# Shaping a minibinder against a KilA-N domain protein

The target was a KilA-N DNA-binding domain-containing protein from a Bacteroidales bacterium: MKYFTLIQRVKRVTFEIRIMEMEGDISLFLAIEKMMQESLFMHQGKLVVKDVDLAAIYGVKVTDLRTKIRENISRFPSDFMIETCKGEYALTEPGILMLGGLLRSERARRVHMQFIEYFVHLLHDNGMSVFDLIKTVKNEL

Our starting point was this 64-residue minibinder: MKYLTFEFFEELESLNLEEQLEFLQSRYDEVVDDYEKTKDKELEIEALKIDYYINETKADIEAQ

In silico complex, binder last:
């Protein structure tokens, strides 16, 4: 709703561009929603998703995703990620958003934008927001 | 969206990479300041998206 009130100046052109983008975004949004329904689990009071499931939605090999995490391990404190088995990870909401910021493909970009929408709108944290957590970690680097 | 408007993207696309980075960083600072005052979730979304664009632009500059 808010987005349509901001397009008054060029609303016809902006509306047509938005419609074309929605076809691909709807497919990814449904895929993310399905993944969350099937893959989200509670671990030590935190909602997490396994690295194998994240690799599938991002369209990358899990080994490449794990390498990217290990190369940037200081970005993933315990509130962002757990190690479920040796060399295997599960990521929380802020961990998923941190990870998506490190991936550099068109699919990863589109998936990341949908995760931002999904987590900010659909999940609640009783403490610091996901954005506040990510900002805190980046400031400590 | 208050910041990620049609005009935002028009100006962004008119700039070279170094100018894009400066523009994005300035807008990011404005969004974060507004977010800290209001805690509006829409501003949180906008800040996260601008941050992604900043990192994308930095990577493009480094790849030159």
């Amino acid at each position: 709703m808010k987005y349509f009130t901001l397009i008054q100046r060029v609303k016809r052109v902006t509306f047509e561009i938005r419609i074309m983008e929605m076809e691909g975004d709807i497919s990814l949004f449904l895929a993310i929603e399905k993944m969350m329904q099937e893959s989200l689990f509670m671990h030590q009071g935190k909602l997490v998703v396994k690295d194998v499931d994240l690799a599938a939605i991002y369209g990358v090999k899990v080994t490449d995703l794990r390498t990217k995490i290990r190369e940037n391990i200081s970005r993933f404190p315990s509130d962002f990620m757990i190690e479920t088995c040796k060399g295997e990870y599960a990521l929380t909401e802020p961990g998923i958003l941190m990870l998506g910021g490190l991936l550099r493909s068109e699919r990863a970009r589109r998936v990341h934008m949908q995760f931002i929408e999904y987590f900010v709108h659909l999940l609640h944290d009783n403490g610091m927001s996901v954005f506040d957590l990510i900002k805190t970690v980046k400031n400590e680097l | 969206m208050k910041y990620l408007t049609f005009e935002f993207f028009e100006e962004l696309e008119s700039l070279n990479l170094e100018e894009q980075l400066e523009f994005l960083q300035s807008r990011y600072d404005e969004v974060v300041d507004d977010y800290e005052k209001t805690k509006d979730k829409e501003l949180e979304i906008e800040a996260l998206k601008i941050d992604y664009y900043i990192n994308e632009t930095k990577a493009d500059i480094e790849a030159q």

Let's begin with the site. It was mostly helical, with the target's M113, I116, V120 and F131 offering hydrophobic surface and its R104, R109, E117 and K138 supplying charges. The binder met it with helix 3, assisted by helix 2.

All the structures and binding effects here were computed, not observed. In each trial, a script made replacements in the best design so far, which I'll call the incumbent.

## 1. K49Q and Y53M

The binder with K49Q and Y53M was predicted to underperform the incumbent by far. In helix 3, K49 had lain against the target's M113 and I116 and formed a salt bridge with its E117, while the binder's Y53 also touched that methionine. The pair removed a charge and an aromatic ring together, and no reliable pose emerged.

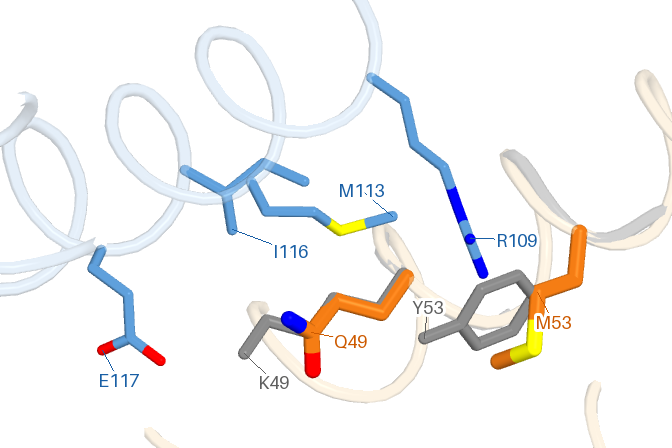
K49Q and Y53M, laid onto the earlier pose near the target's M113, I116 and E117, with old side chains gray, new ones orange and target residues blue. In every panel, a dashed line is a polar contact in that particular model; the text counts only contacts that most of the models share.

## 2. E7F and E42R

With E7F and E42R, predicted binding came out weaker than the incumbent's. Position 7, in helix 1, had no lasting target contact either way. In helix 3, E42 had hydrogen-bonded to the target's H121; arginine found no steady partner, and the pose shifted. Losing that bond may have mattered.

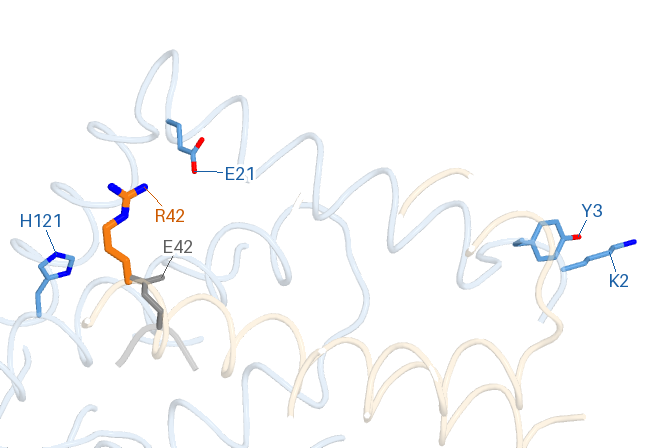
E42R, shown with the target's K2, Y3, E21 and H121.

## 3. E44D and K49R

E44D with K49R was expected to weaken binding greatly. Both kept their charge, yet the binder could not be placed with confidence. Its E44, in helix 3, had rested on the target's V120 and F131 and hydrogen-bonded to the target's S129 and F131 backbone. Perhaps aspartate was too short, or arginine's broad tip fitted poorly where lysine had been.

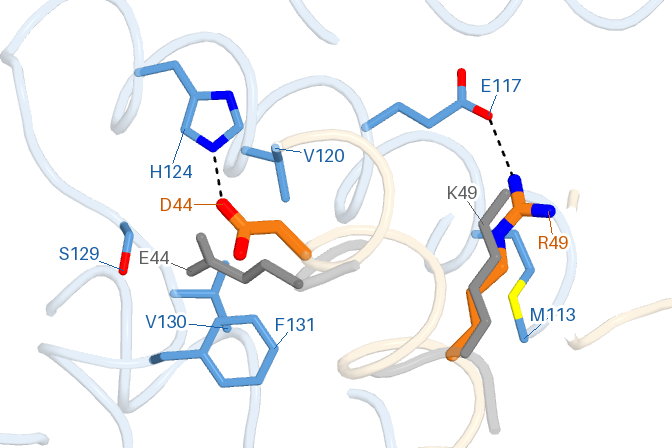
E44D and K49R, with the target's M113, E117, V120, S129 and F131.

## 4. Y28L and E36Q

Here's what Y28L and E36Q did: they sharply lowered predicted affinity. In helix 2, Y28 had leaned on the target's F131, and E36 had paired with the target's K135, despite the like charge of nearby target residue D132. With both ring and charge gone, there was no dependable pose to tell us which loss mattered.

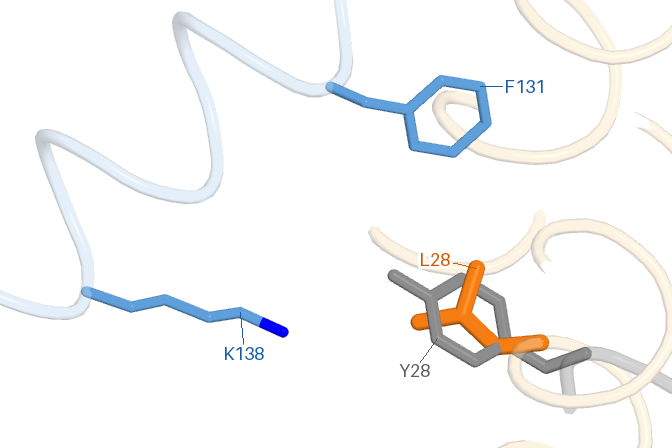
Y28L, with the target's F131 and K138.

## 5. K37E and E56N

Carrying K37E and E56N, the binder improved on the incumbent in modelled binding. Position 37, in helix 2, stayed off the interface. In helix 3, position 56 traded a salt bridge with the target's R109 for packing against its R104. That arginine also gained a salt bridge to the binder's D60, while losing its hydrogen bond to the binder's Y52. The binder's L48 lost touch with the target's F131.

The rearrangement around the arginine may explain the gain, though neither replacement was tested alone. Both were carried forward.

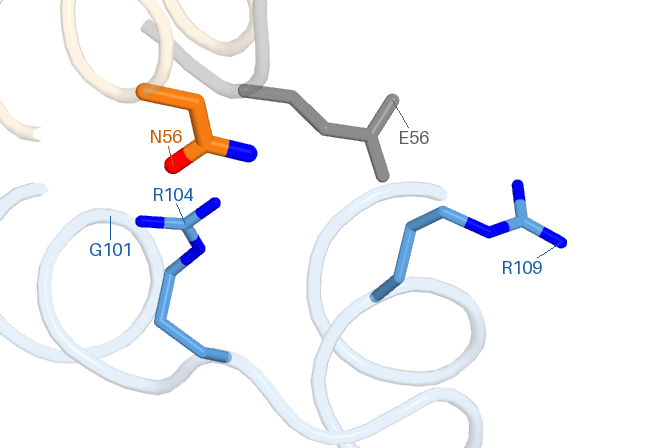
E56N, with the target's G101, R104 and R109.

## 6. L48V and N56H

Assessed against the target, the L48V and N56H variant was predicted to bind far less strongly than the incumbent. L48, midway along helix 3, had touched the target's I116 and V130; valine touched I116 and I134 instead. The histidine kept the target's R104 and added its G101. Elsewhere, binder helix 2 lost polar links to the target's S129 and K135. Valine is shorter and less helix-friendly than leucine, which may have reseated the binder.

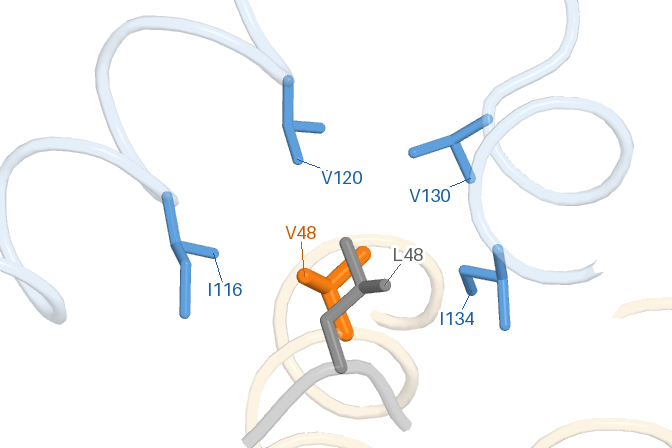
L48V, with the target's I116, V120, V130 and I134.

## 7. E36D and L48R

The binder with E36D and L48R fell far behind the incumbent in predicted binding, and had no trustworthy pose. Aspartate shortened the acid that had reached the target's K135. Arginine put a charge where leucine had met the target's hydrophobic I116 and V130. Burying a charge is costly, so I suspect the arginine, but the pairing left that open.

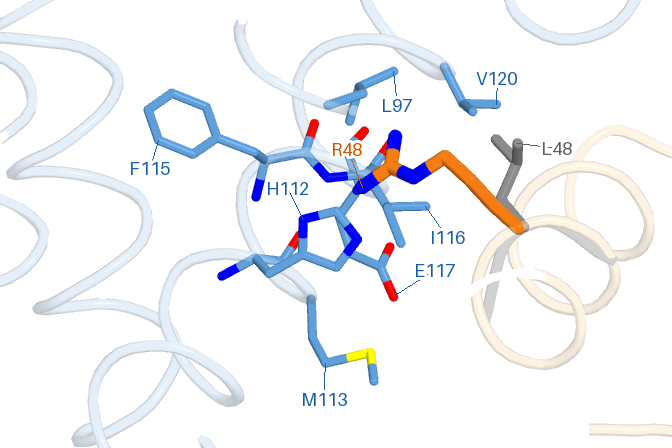
L48R, laid onto the earlier pose near the target's M113, I116 and V120.

## 8. K41P

With K41P, computed binding came out stronger than the incumbent's. Lysine had touched the target's H121 and H124; proline kept only H124. Meanwhile, the binder's E42 regained its hydrogen bond to the target's H121, and its L48 returned to the target's F131. The binder's Y35 and E36 lost their polar links to the target's S129 and K135.

Why might proline suit this spot? It sat near the start of helix 3, where proline is often tolerated and can stiffen the backbone. This variant became the incumbent.

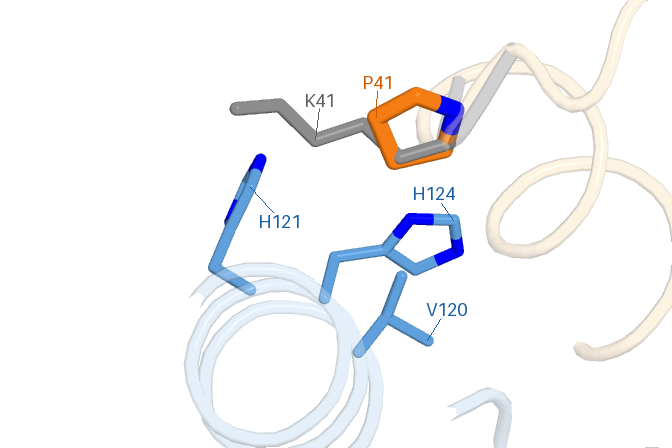
K41P, with the target's V120, H121 and H124.

## 9. I45R

I45R was expected to weaken binding severely. In helix 3, isoleucine had covered the target's I116, E117 and V120. Arginine formed a salt bridge with that E117 but let go of I116. The pose shifted, and the binder's P41, E42 and E44 all lost contacts. Apparently a new charge pair could not make up for the compact hydrophobic fit.

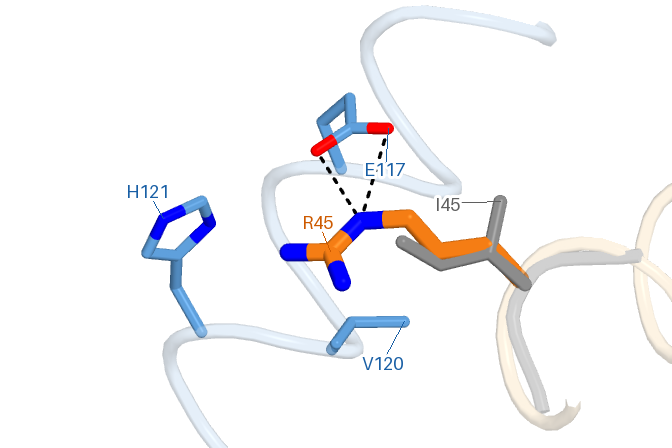
I45R near the target's E117, V120 and H121, with the old binder laid onto the new pose.

## 10. K49Y and Y52L

As for K49Y with Y52L, they lowered modelled affinity drastically. The new tyrosine touched the target's H112, M113 and I116 but could not keep the salt bridge to its E117. The binder's Y52, in helix 3, had spanned the target's G101, R109, H112 and M113; leucine met the target's L97 and I116 instead. The binder moved, bringing its N-terminal region onto the target and losing contacts early in helix 3. The new packing seemingly did not repay those losses.

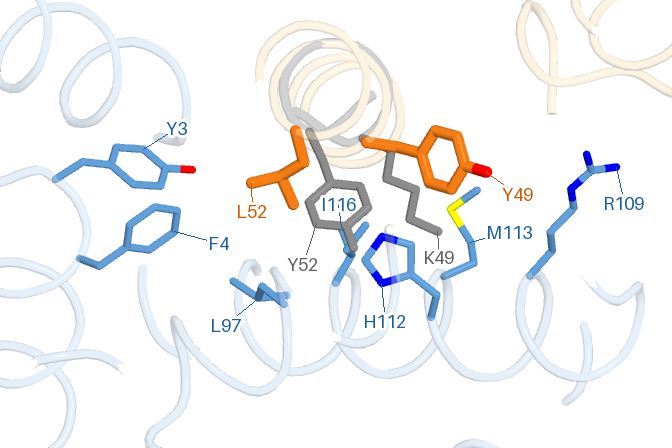
Y52L and K49Y near the target's L97, R109, H112, M113 and I116, with the old binder laid onto the new pose.

## 11. L48S

Carrying L48S, the binder was badly impaired in predicted binding relative to the incumbent. Leucine had bridged the target's I116, V130 and F131, whereas serine reached only I116. The binder's E42 and E44 also lost hydrogen bonds. This lone replacement suggested that the patch needed a sizeable hydrophobic side chain, in keeping with the valine and arginine variants.

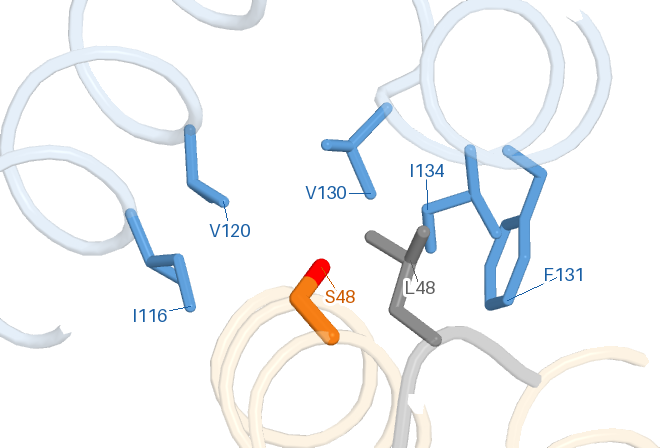
L48S, with the target's I116, V120, V130, F131 and I134.

## 12. E42I and N55T

The E42I and N55T variant was computed to bind the target much less strongly than the incumbent. Isoleucine could not make glutamate's hydrogen bond to the target's H121. Further along helix 3, position 55 only grazed the target's G101, before and after. Both newcomers were beta-branched and might have strained the helix, but the contacts alone hardly explained so large a drop.

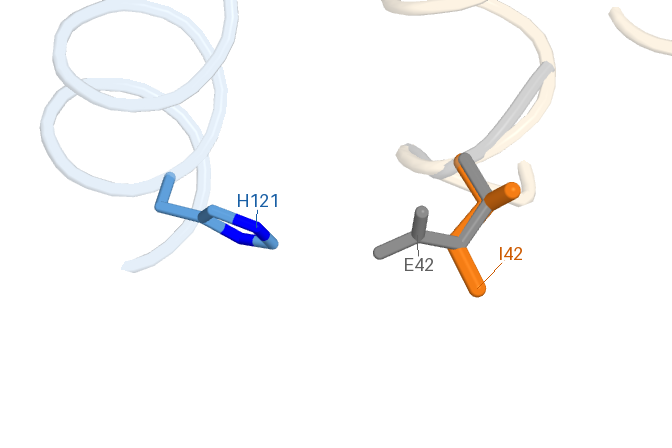
E42I, with the target's H121.

## 13. V31A and Y35F

The binder with V31A and Y35F was predicted to outbind the incumbent. In helix 2, position 31 made no persistent target contact in either form. Y35 had touched the target's H124 and F131; phenylalanine touched S129 and F131, and the binder's V32 now joined it against that target ring. The tyrosine had already lost its hydrogen bond, so shedding the hydroxyl may have allowed snugger packing, though alanine could also have helped. Both replacements stayed.

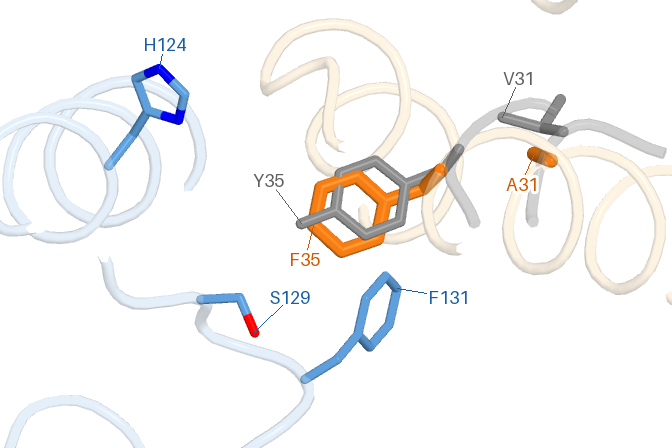
Y35F and V31A, with the target's H124, S129 and F131.

## 14. E36D and A47P

With E36D and A47P, predicted binding came out far weaker than the incumbent's, and no convincing pose was found. The binder's E36 no longer had a steady partner, but its A47 had sat against the target's F131. Unlike position 41, position 47 lay well inside helix 3, where proline breaks backbone hydrogen bonding. That seemed the likelier cause.

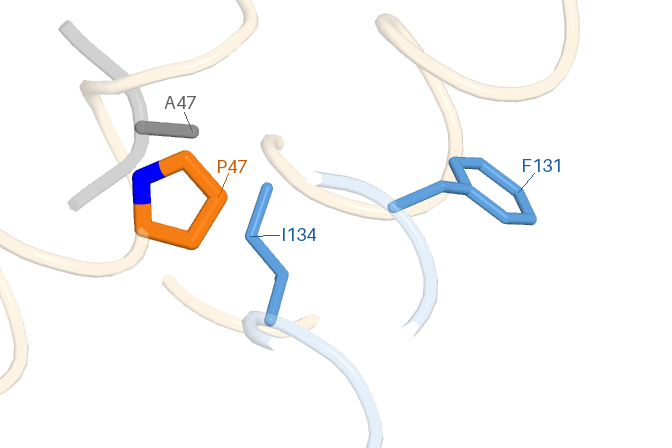
A47P, with the target's F131 and I134.

## 15. K49A

K49A was expected to weaken binding dramatically, and the binder's placement became uncertain. Alanine offered neither the long carbon chain that had lain on the target's M113 nor the charge that had met its E117. With nothing else changed, we could trace the loss to this lysine, though not to either role separately.

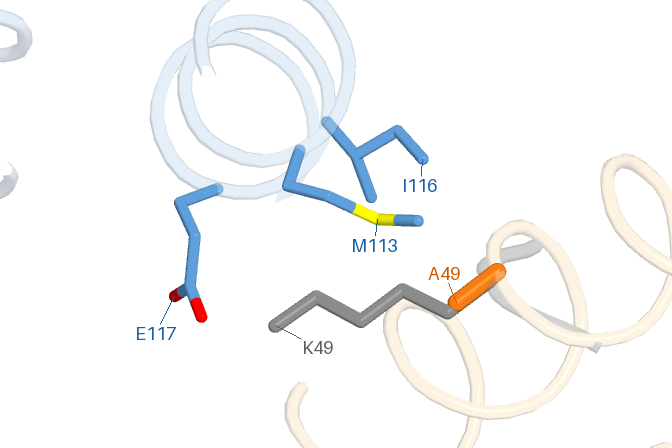
K49A, laid onto the earlier pose near the target's M113, I116 and E117.

## 16. K49N and Y53L

Here's the effect of K49N and Y53L: predicted affinity fell steeply. Asparagine still touched the target's M113 but lost the salt bridge to its E117, and leucine lost tyrosine's contact with that methionine. A new hydrogen bond from the binder's Y52 to the target's L103 backbone apparently did not compensate.

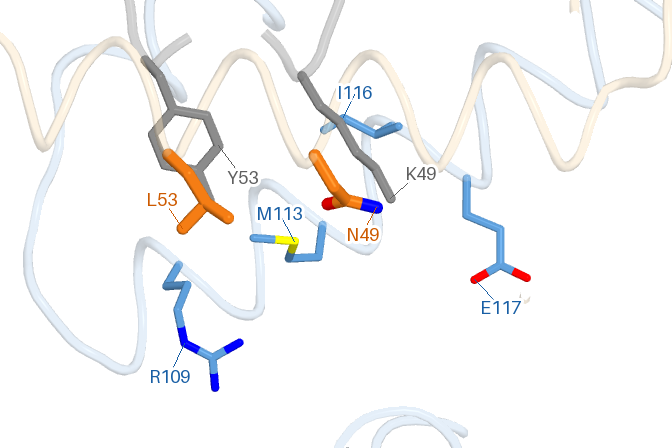
K49N and Y53L, with the target's R109, M113, I116 and E117.

## 17. E42L and K49Q

Carrying E42L and K49Q, the binder was heavily impaired in modelled binding and lacked a credible pose. Leucine removed a like charge near the target's E117, but also the means of hydrogen-bonding to its H121. Glutamine removed the positive partner for that E117. Any relief from repulsion was presumably outweighed.

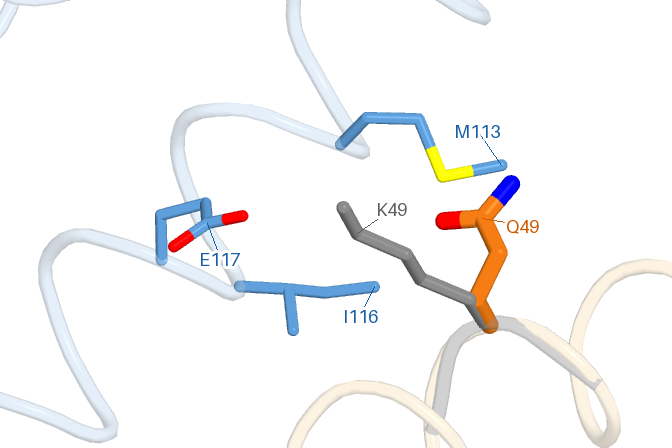
K49Q, laid onto the earlier pose near the target's M113, I116 and E117.

## 18. I45K and Y52W

The I45K and Y52W variant was predicted to bind far less strongly than the incumbent. Lysine kept isoleucine's neighbors and added a salt bridge to the target's E117, while tryptophan kept contact with the target's R109, H112 and M113. Yet the binder's E42 lost the target's H121, and its N56 came off the target's R104. As with I45R, a charge on this hydrophobic patch may have been costly, though the bulkier ring could share the blame.

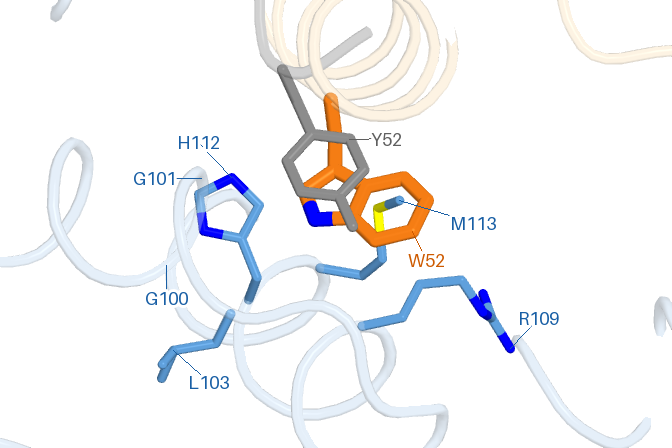
Y52W, with the target's G101, R109, H112 and M113.

## What this target wants

The best design came from trial 13 and carried V31A, Y35F, K37E, K41P and E56N: MKYLTFEFFEELESLNLEEQLEFLQSRYDEAVDDFEETKDPELEIEALKIDYYINNTKADIEAQ

It was predicted to bind far better than the starting design, with a confidently modelled interface.

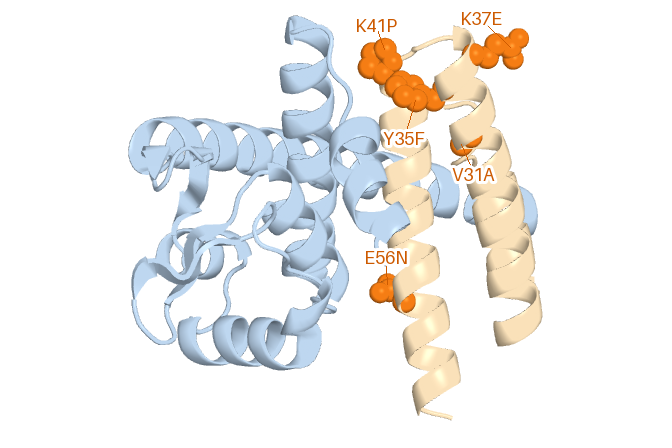
The final complex, with the target pale blue, the binder pale orange and side chains that differ from the start as orange spheres.

So what should you take away? The predictions favored helix 3 as the main binding surface, with hydrophobic I45 and L48 covering the target's I116, V120, V130 and F131, and a long, positive K49 reaching across the target's M113 to its E117. Single replacements supported each of those three binder positions. Proline was favored at position 41, near the helix start.

Other preferences rested on paired replacements and were less certain. On the binder, they were glutamates at 42 and 44 for hydrogen bonds, aromatic Y52 and Y53 over the target's M113, and V32, F35 and a small A47 around the target's F131. The binder's N56 and D60 met the target's R104, and its D51 paired with the target's K138.

The predictions argued against a positive charge at binder position 45, a small or charged residue at 48, proline in mid-helix, and every substitute tried for K49, even arginine in its one pairing. Above all, they did not reward a new salt bridge that came at the cost of hydrophobic fit.